Side-chain edits to a nanobody against a Streptomyces CopG domain protein

A surface that mixes acidic, basic and aromatic side chains with stretches of loop poses a problem of exchange: a binder gains by covering the nonpolar groups, but must compensate each polar group it takes away from water. The target here, a ribbon-helix-helix CopG domain-containing protein from Streptomyces, presents such a surface to a nanobody (VHH). All structures and binding effects below are model predictions, and experiments might show otherwise.

Target sequence: MTAEFHMKLDEGMLGYFREIADEMAGRFGISRAEAVARVSERYGGTEISPYPDLMCHELPEFWAYGLYYYPDDAGRLPTGDADAGVDLARLRIRPRPPEDSPVWTLRGDLRGGGEA

Starting nanobody sequence: QVQLVESGGALVQPGGSLRLSCAASGFTVSSYWMRWYRQAPGKEREWVATISGGGGRTAYEDSVKGRFTISRDDARNTVYLQMNSLKPEDTAVYYCAKSSRWDEFGDPSYSWGQGTQVTVSS

In silico complex, binder last:
């Protein structure tokens, strides 16, 4: 068994990262398995402070956008606000983690059945 | 050049109210997430409130929720923090912060104002 995320997390921060992954899955139409993999790919090996880490100053969706998209040329992301003037259709999506990466810690969940 | 100038800080009695202003220049406040932080003497700077770009979402630190309101006036390019039911523990220098550019790794940078002092006397 591998840990859900590749960071050492206390219960508070585990819950916070789960919220981020849930926001990614719900907003971007990816499986929760993929969302978890993307979180671990970015933060694996990073020391996360005990709850509440400085990250918790942001809504989970703030990080969800940064984990899924590259920002536009002005360094902007539409962090949950469709009227912020950033066109999601034009943003570059960060590469899906390689299929053989150990960051894929979840498998076989309902939304992960077609893994895309 | 980006500038953030806070004002409105004052000495106020417990239970009182203040409205802080953060006048912005060099950028449009509605295009960025804007934040208020505070720093009490001898303490680390702590987050108080956030308003999203476009103004659709707000969030507050638990101890101020229901008492403080972040808002903005796009015509004046200004962000506000309305503080009601002030308590001695709200005494701090208050800073507004602009969520600036995101880098390619998904980390934001921030720009800060000089701060405005709020003192709630007990």
């Amino acid at each position: 068994m591998t840990a859900e995320f590749h960071m050492k997390l206390d219960e508070g921060m585990l819950g916070y990262f789960r919220e981020i992954a849930d926001e990614m899955a719900g907003r971007f139409g990816i499986s929760r398995a993929e969302a978890v993999a993307r979180v671990s790919e970015r933060y694996g090996g990073t020391e996360i402070s005990p709850y509440p880490d400085l990250m918790c100053h942001e809504l989970p969706e703030f990080w969800a956008y940064g984990l899924y998209y590259y920002p536009d040329d002005a360094g902007r992301l539409p962090t949950g606000d469709a009227d912020a003037g950033v066109d999601l259709a034009r943003l570059r999506i960060r590469p899906r983690p390689p299929e053989d990466s150990p960051v894929w810690t979840l498998r076989g969940d309902l939304r992960g059945g077609g893994e895309a | 050049q980006v500038q953030l100038v806070e004002s409105g800080g004052a000495l106020v009695q417990p239970g009182g109210s203040l409205r802080l202003s953060c006048a912005a220049s060099g950028f449009t406040v509605s295009s960025y997430w804007m934040r208020w932080y505070r720093q009490a003497p001898g303490k680390e700077r702590e987050w108080v409130a956030t308003i999203s770009g476009g103004g659709g979402r707000t969030a507050y630190e638990d101890s101020v929720k229901g008492r403080f309101t972040i808002s903005r006036d796009d015509a004046r390019n200004t962000v506000y923090l309305q503080m009601n039911s002030l308590k001695p523990e709200d005494t701090a220098v208050y800073y507004c912060a602009k969520s600036s550019r995101w880098d390619e790794f998904g980390d934001p940078s921030y720009s800060w104002g000089q701060g405005t002092q709020v003192t709630v006397s007990s």

Residues are numbered sequentially along each chain, not by an antibody scheme. Every edit is to the nanobody, whose binding loops are CDR1, CDR2 and CDR3. Each variant is made from and compared with the current lead, the best design so far, which is initially the starting nanobody.

Variant 1. The edit p.Gly106Tyr puts a large ring at a CDR3 glycine. The starting nanobody has no reliable placement on the target, so the glycine has no assignable contacts. The edit is predicted to weaken binding and is dropped. The variant cannot be placed reliably either, and contacts do not explain the result.

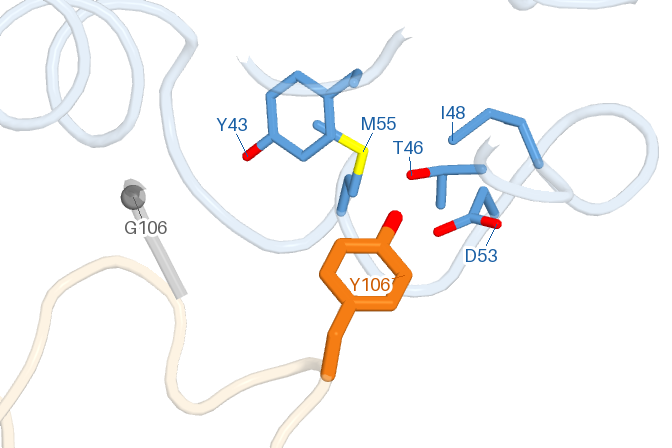
The site of p.Gly106Tyr near target Tyr43, Ile48 and Met55, with the old binder laid onto the new pose, the old residue in gray, the new in orange and target residues in blue. Dashes in these pictures mark polar contacts in a single prediction; the description keeps to bonds found in a majority of the models.

Variant 2. In CDR3, p.Phe105Tyr adds a hydroxyl to a ring whose partners are likewise unknown. The change is predicted to be harmless but brings no gain, so the current lead stands. The binding geometry remains unresolved.

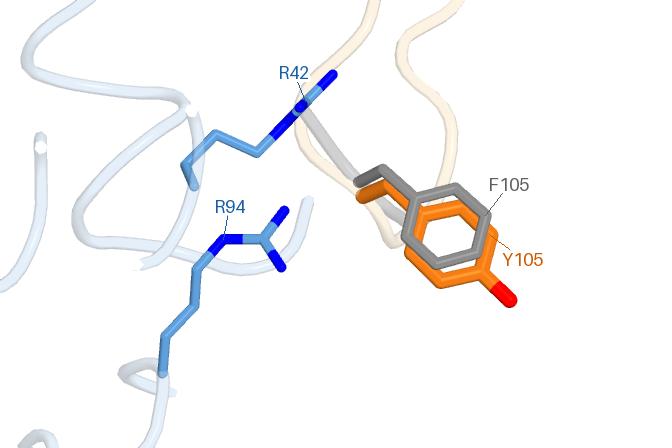
The site of p.Phe105Tyr with target Arg42 and Arg94.

Variant 3. The edit p.Gly53Lys introduces a long, positive side chain at a CDR2 position with no established contacts. By the model, the variant is about as likely to bind as before, and it is not retained. Although the target is rich in acids, this added charge yields no dependable pose.

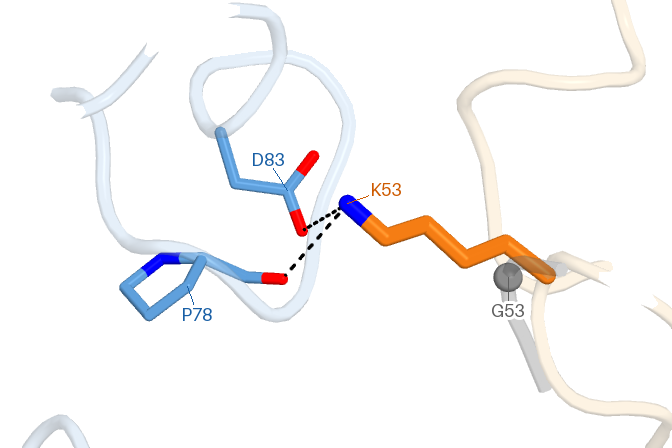
The site of p.Gly53Lys with target Pro78 and Asp83, the old binder laid onto the new pose.

Variant 4. In CDR1, p.Trp33Tyr exchanges an indole with no assignable partners for a smaller phenol. This is predicted to strengthen binding, and the variant becomes the current lead. A defined complex emerges, in which binder Tyr33 rests against target Leu59, Phe62, Thr79 and Gly80 and hydrogen bonds to Glu61 and the Thr79 backbone. A hydroxyl probably suits this spot, where nonpolar surface adjoins carboxylates, better than the bulky indole does.

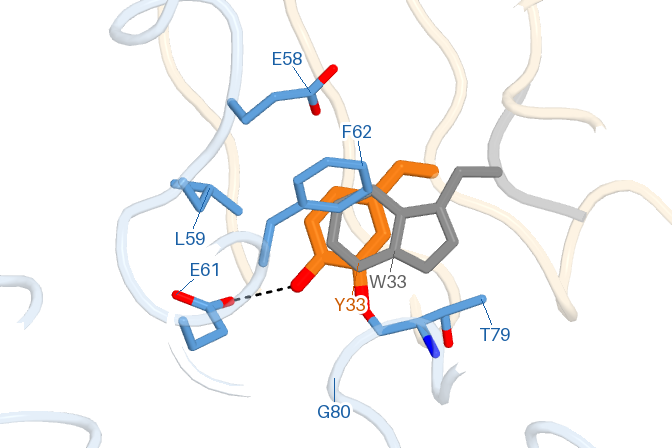
The site of p.Trp33Tyr with target Leu59, Glu61, Phe62 and Thr79.

Variant 5. The edits p.Ser31Ala, p.Arg35Ile, p.Gly53Asn and p.Arg101His span all three loops. In the current lead, Ser31 grazes target Thr79 and Asp83, Arg35 forms a salt bridge with target Glu58, Gly53 brushes target Thr79 and Asp81, and Arg101 hydrogen bonds to the target's Ala74 backbone. The set is strongly disfavored by the calculation and is discarded. The complex is no longer well defined. Removing a polar partner of target Glu58 may contribute, but no edit can be singled out.

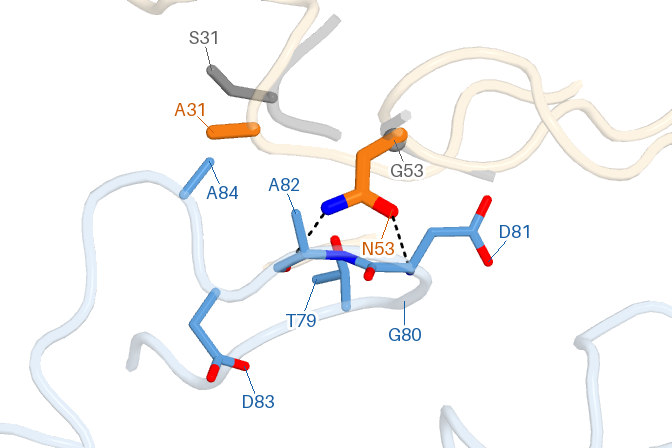
The sites of p.Gly53Asn and p.Ser31Ala with target residues Thr79 to Ala84.

Variant 6. The edit p.Tyr33Ser removes the ring that lies against target Leu59 and Phe62 and carries a hydroxyl to Glu61. Predicted binding is essentially unchanged, and the current lead keeps its tyrosine. Binder Ser33 hydrogen bonds to target Glu58 and, through its backbone, to Thr79, while binder Ser31 gains a bond to the target's Ala84 backbone. These bonds may offset the lost packing, suggesting that a hydroxyl within reach of a glutamate matters more here than a ring.

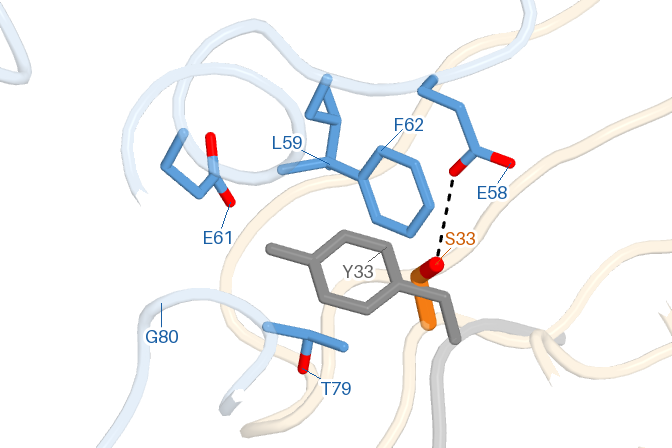
The site of p.Tyr33Ser with target Glu58, Glu61, Phe62 and Thr79.

Variant 7. In CDR3, p.Trp102Met replaces a residue that nestles against target Phe62, Gly66, Pro71 and Leu77 and shares a backbone hydrogen bond with Gly75. The edit is predicted to diminish binding and is rejected. The nanobody's placement becomes uncertain. Methionine is also hydrophobic, so that property alone seems insufficient; it lacks the indole's flat face and hydrogen bond donor.

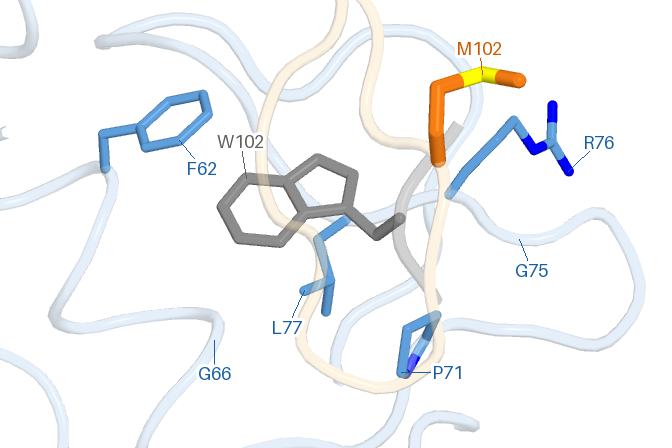
The site of p.Trp102Met with target Phe62, Gly66, Pro71 and Leu77.

Variant 8. The edit p.Thr50His alters a CDR2 residue that hydrogen bonds to the backbone of target His57. The variant is less likely to bind, by the model, and is set aside. No trustworthy pose remains, perhaps because an imidazole cannot reproduce the short reach of the threonine hydroxyl.

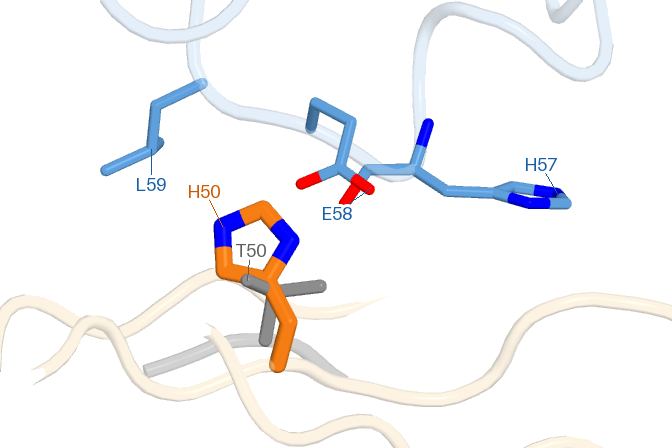
The site of p.Thr50His with target His57, Glu58 and Leu59.

Variant 9. This variant combines p.Tyr32Phe, p.Arg35Tyr, p.Phe105Met and p.Gly106Ala. Beforehand, Tyr32 skims target Thr79, Arg35 pairs with target Glu58, the Phe105 backbone hydrogen bonds to target Arg42, and Gly106 lightly contacts target Trp63, Gly66 and Arg94. Together the edits are predicted to be very harmful, and the current lead stays. The model settles on no clear complex, and the loss cannot be divided among the four changes.

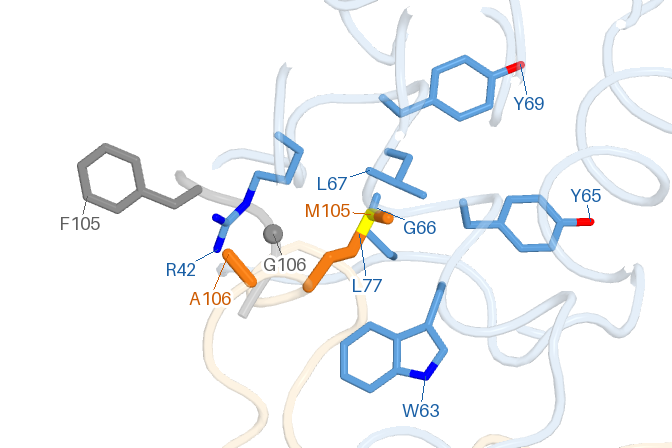
The sites of p.Phe105Met and p.Gly106Ala with target Arg42, Trp63 and Gly66, the variant laid onto the earlier design's pose.

Variant 10. The edit p.Arg101Tyr replaces the CDR3 arginine that hydrogen bonds to the target's Ala74 backbone. It is predicted to weaken binding and is not kept. With the new geometry uncertain, one tentative reading is that a flexible, positive side chain suits this position better than a ring.

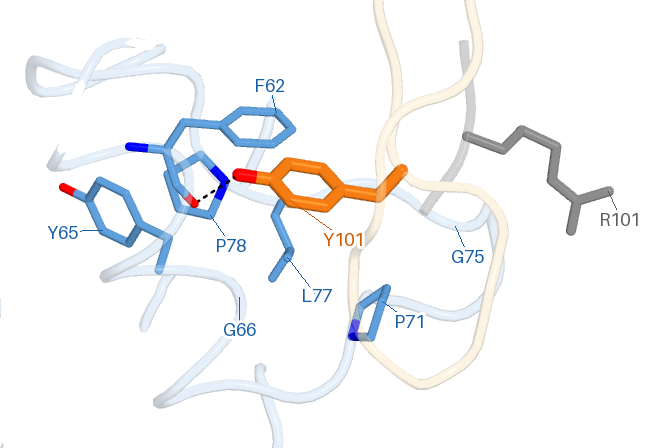
The site of p.Arg101Tyr with target Phe62, Pro71, Gly75 and Leu77.

Variant 11. In CDR2, p.Arg57Tyr removes a charge that forms salt bridges with target Glu23 and Glu61 but also lies near the like charge of target Arg27. The calculation disfavors the edit, so the arginine stays. The variant has no reliable placement, and the two salt bridges probably outweigh any repulsion that the edit relieves.

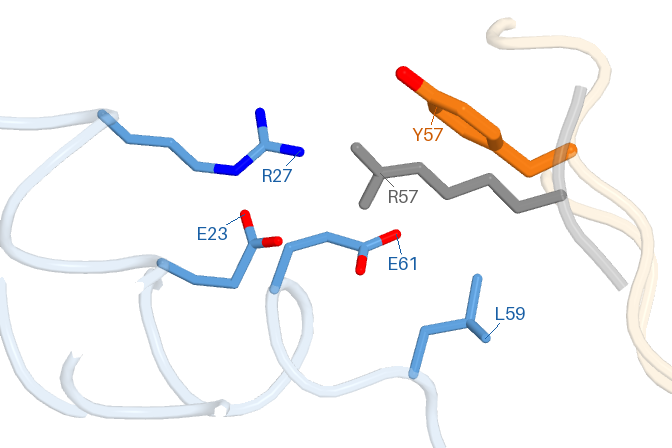
The site of p.Arg57Tyr with target Glu23, Arg27 and Glu61.

Variant 12. This variant combines p.Arg35Tyr, p.Gly55Ser, p.Arg101Lys and p.Phe105Tyr. In the current lead, Arg35 pairs with target Glu58, Gly55 just reaches target Asp81, Arg101 bonds to the target's Ala74 backbone, and the Phe105 backbone bonds to target Arg42. The set is predicted to boost binding greatly, and all four edits pass into the current lead. Binder Tyr35 lies against target Glu58 and hydrogen bonds to it, while binder Ser55 engages target Asp81 through both backbone and hydroxyl. Binder Lys101 only grazes target Ala74 and Gly75, and Tyr105 preserves the bond to target Arg42. Elsewhere in the binder, Gly53 gains a backbone-to-backbone bond with target Thr79, and Trp102 trades packing against target Gly66 for Arg76. The new bonds to the target loop plausibly help, though no edit is isolated. Since p.Arg35Tyr also appears in variant 9, the fate of a set says little about any one member.

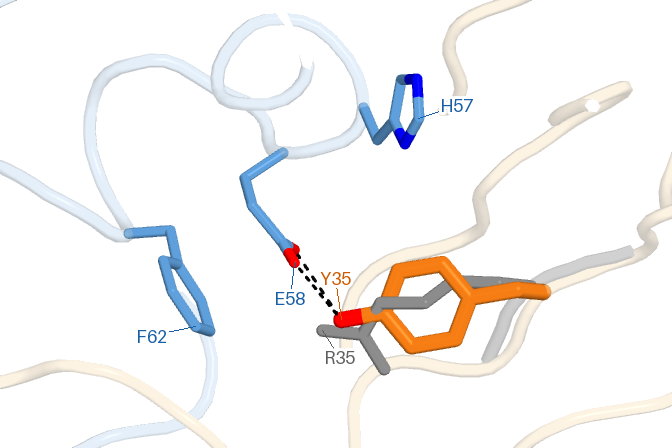
The site of p.Arg35Tyr with target His57, Glu58 and Phe62.

Variant 13. The edit p.Trp102Arg replaces the tryptophan that now contacts target Phe62, Pro71, Arg76 and Leu77 and bonds backbone to backbone with Gly75. It is strongly favored by the calculation and joins the current lead. Binder Arg102 keeps the packing against target Phe62 and Leu77 and the Gly75 bond, and adds a hydrogen bond to the Phe62 backbone. The gain comes even though binder Arg57 loses packing against target Glu61 and binder Tyr105 loses its bond to target Arg42. Unlike methionine, arginine ends in a flat group rich in donors, which may let it both cover nonpolar surface and satisfy a backbone carbonyl.

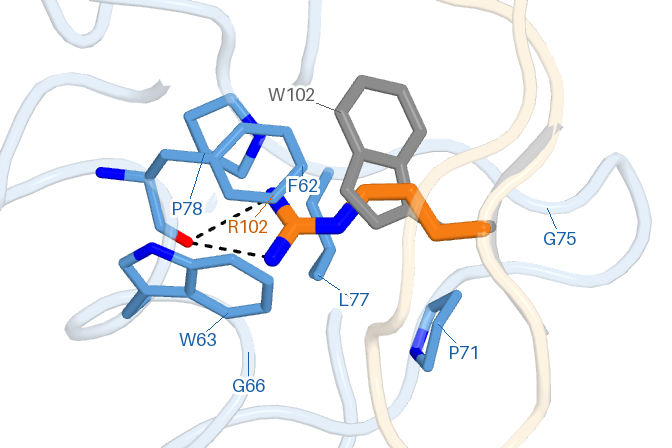
The site of p.Trp102Arg with target Phe62, Gly75 and Leu77.

Variant 14. The edits are p.Ser30Asn, p.Ser31Asp, p.Tyr35Arg and p.Ser52Asn. Of the outgoing residues, Ser30 brushes target Ala84, the Ser31 backbone bonds to target Thr79, Tyr35 engages target Glu58, and Ser52 sits at the fringe of target Leu59, Glu61, Thr79 and Gly80. The variant is less likely to bind, by the model, and is dropped. Binder Asn30 has no lasting contact, Asp31 keeps the backbone bond, and Arg35 restores its salt bridge. Binder Asn52 meets target Leu59 and bonds to Glu61, while binder Trp47 gains contact with target Cys56 and a bond to the His57 backbone. These seemingly useful contacts do not explain the decline, although a new aspartate near an acidic target loop could carry a cost.

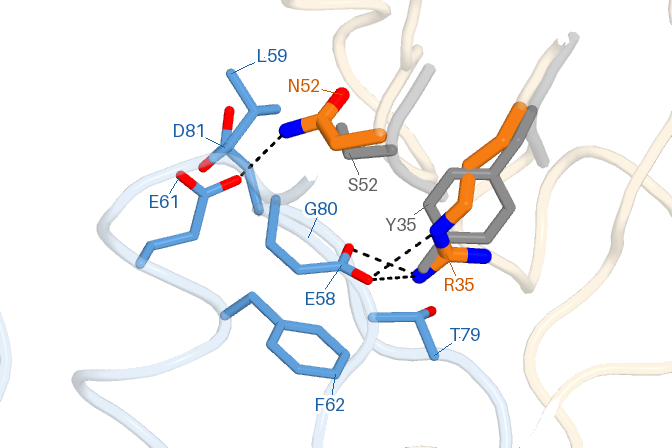
The sites of p.Ser52Asn and p.Tyr35Arg with target Glu58, Leu59 and Glu61.

Variant 15. Here p.Tyr33Trp, p.Ser55Gly, p.Lys101Tyr and p.Arg102Ser come together. In the current lead, Tyr33 bonds to target Glu61, Ser55 bonds to target Asp81, Lys101 grazes target Ala74 and Gly75, and Arg102 engages target Phe62, Gly75 and Leu77. The set is predicted to diminish binding sharply and is rejected. Binder Trp33 retains the packing but not the hydrogen bond, Gly55 loses steady contact, and Ser102 only skims target Pro71 and Arg94. Binder Tyr101 takes over the arginine's contacts, evidently without rescuing the variant. Around target Thr79, binder Ser31 loses its bond and Gly53 no longer pairs backbone to backbone. The lost polar contacts probably share responsibility.

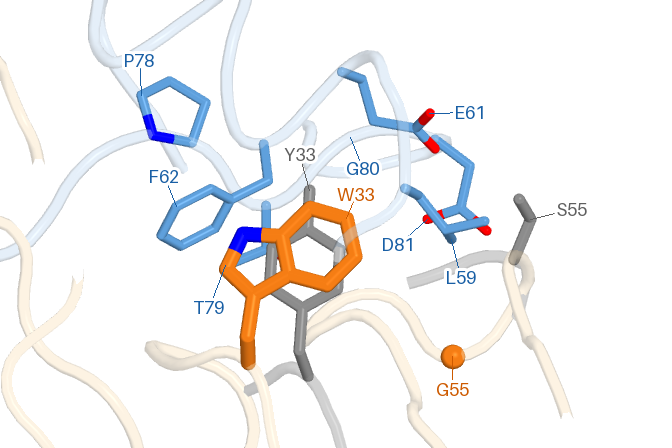
The sites of p.Tyr33Trp and p.Ser55Gly with target Glu61, Phe62, Thr79 and Asp81.

Variant 16. The single edit p.Arg102Ser shortens the side chain that lies against target Phe62 and Leu77 and bonds to the Phe62 backbone. It is predicted to weaken binding greatly, and the arginine is retained. Binder Ser102 makes no persistent contact and Gly53 loses its backbone bond with target Thr79; new packing of binder Tyr105 against target Arg42 and Arg94 does not compensate. Serine appears too short for this position, which could also account for much of the loss in variant 15.

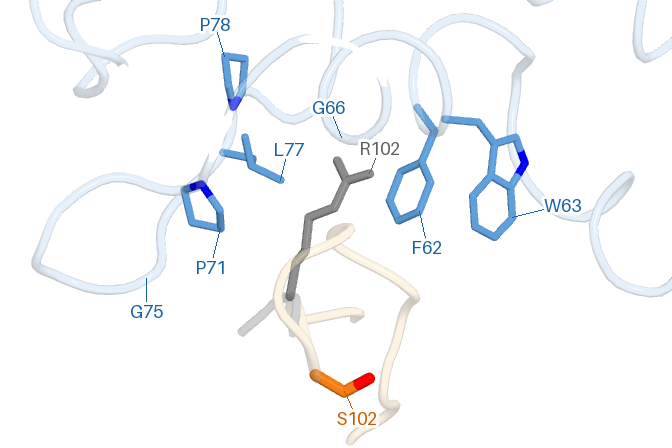
The site of p.Arg102Ser with target Phe62, Gly75 and Leu77.

Variant 17. The edits are p.Tyr32Thr, p.Lys101Trp, p.Arg102Gln and p.Asp103Met. Binder Arg102 is closely engaged with target Phe62, Gly75 and Leu77, whereas the others make glancing contacts: Tyr32 with target Thr79, Lys101 with target Ala74 and Gly75, and Asp103 with target Pro71. The combination is predicted to be very harmful and is discarded. The nanobody shifts, with Gln102 packing only against target Phe62, Trp101 resting on target Arg76 and Ala84, and Thr32 and Met103 remaining peripheral. Binder Ser31, Gly53 and Ser55 each lose a hydrogen bond to target Thr79 or Asp81. Removal of the arginine is a plausible contributor, but is not isolated here.

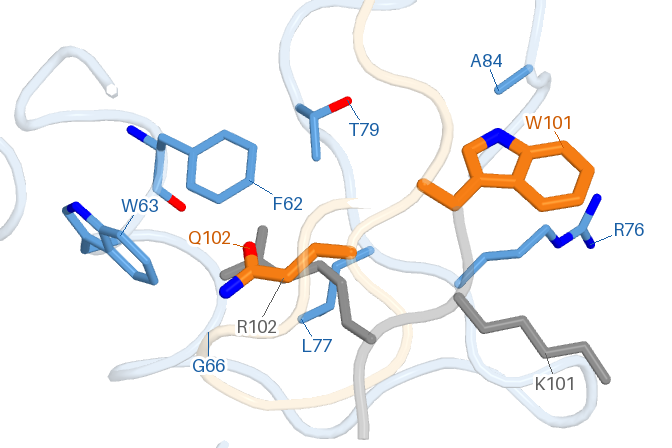
The sites of p.Arg102Gln and p.Lys101Trp with target Phe62, Arg76, Leu77 and Ala84.

The best design overall is variant 13, which carries p.Trp33Tyr, p.Arg35Tyr, p.Gly55Ser, p.Arg101Lys, p.Trp102Arg and p.Phe105Tyr. It is far more likely to bind than the starting nanobody, by the model, and its interface is predicted with confidence.

Final nanobody sequence: QVQLVESGGALVQPGGSLRLSCAASGFTVSSYYMYWYRQAPGKEREWVATISGGSGRTAYEDSVKGRFTISRDDARNTVYLQMNSLKPEDTAVYYCAKSSKRDEYGDPSYSWGQGTQVTVSS

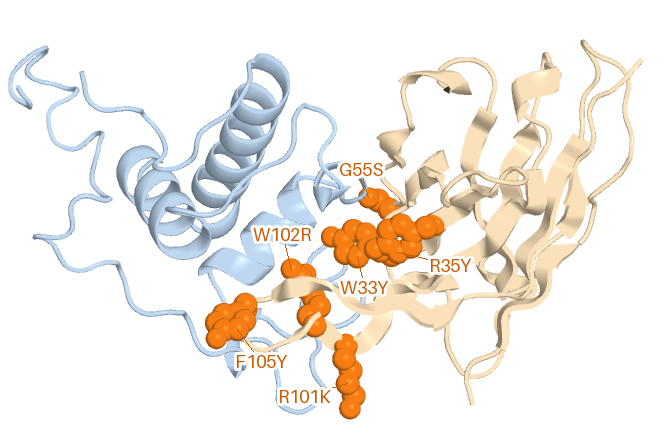
The whole final complex, with the target in pale blue, the binder in pale orange and side chains that differ from the start as orange spheres.

The predictions favor a binder that combines packing around target Phe62 with hydrogen bond donors for the surrounding carboxylates and backbone. Single edits give the clearest preferences. Binder position 102 does best with arginine, reaching target Phe62 and Leu77, and position 33 with a hydroxyl, from tyrosine or serine, directed at a target glutamate. Arginine is preferred at position 57, facing target Glu23 and Glu61, as is the small threonine at position 50, beside the target's His57 backbone.

Binder Tyr35 against target Glu58 and binder Ser55 against target Asp81 are favored as part of a group. In the modelled interface, the backbones of binder Ser31 and Gly53 also hold target Thr79, and framework Tyr37 and Trp47 cover target His57. From CDR3, the Glu104 backbone bonds to target Arg94, Asp107 pairs with target Arg42, Pro108 rests on target Phe62 and Trp63, and Tyr110 bonds to target Glu58.

The predictions argue against tryptophan at binder position 33, histidine at 50, methionine or serine at 102, and tyrosine at 57, 101 or 106. They also disfavor variants that give up hydrogen bonds to the target loop at Thr79 and Asp81, even when new packing appears elsewhere.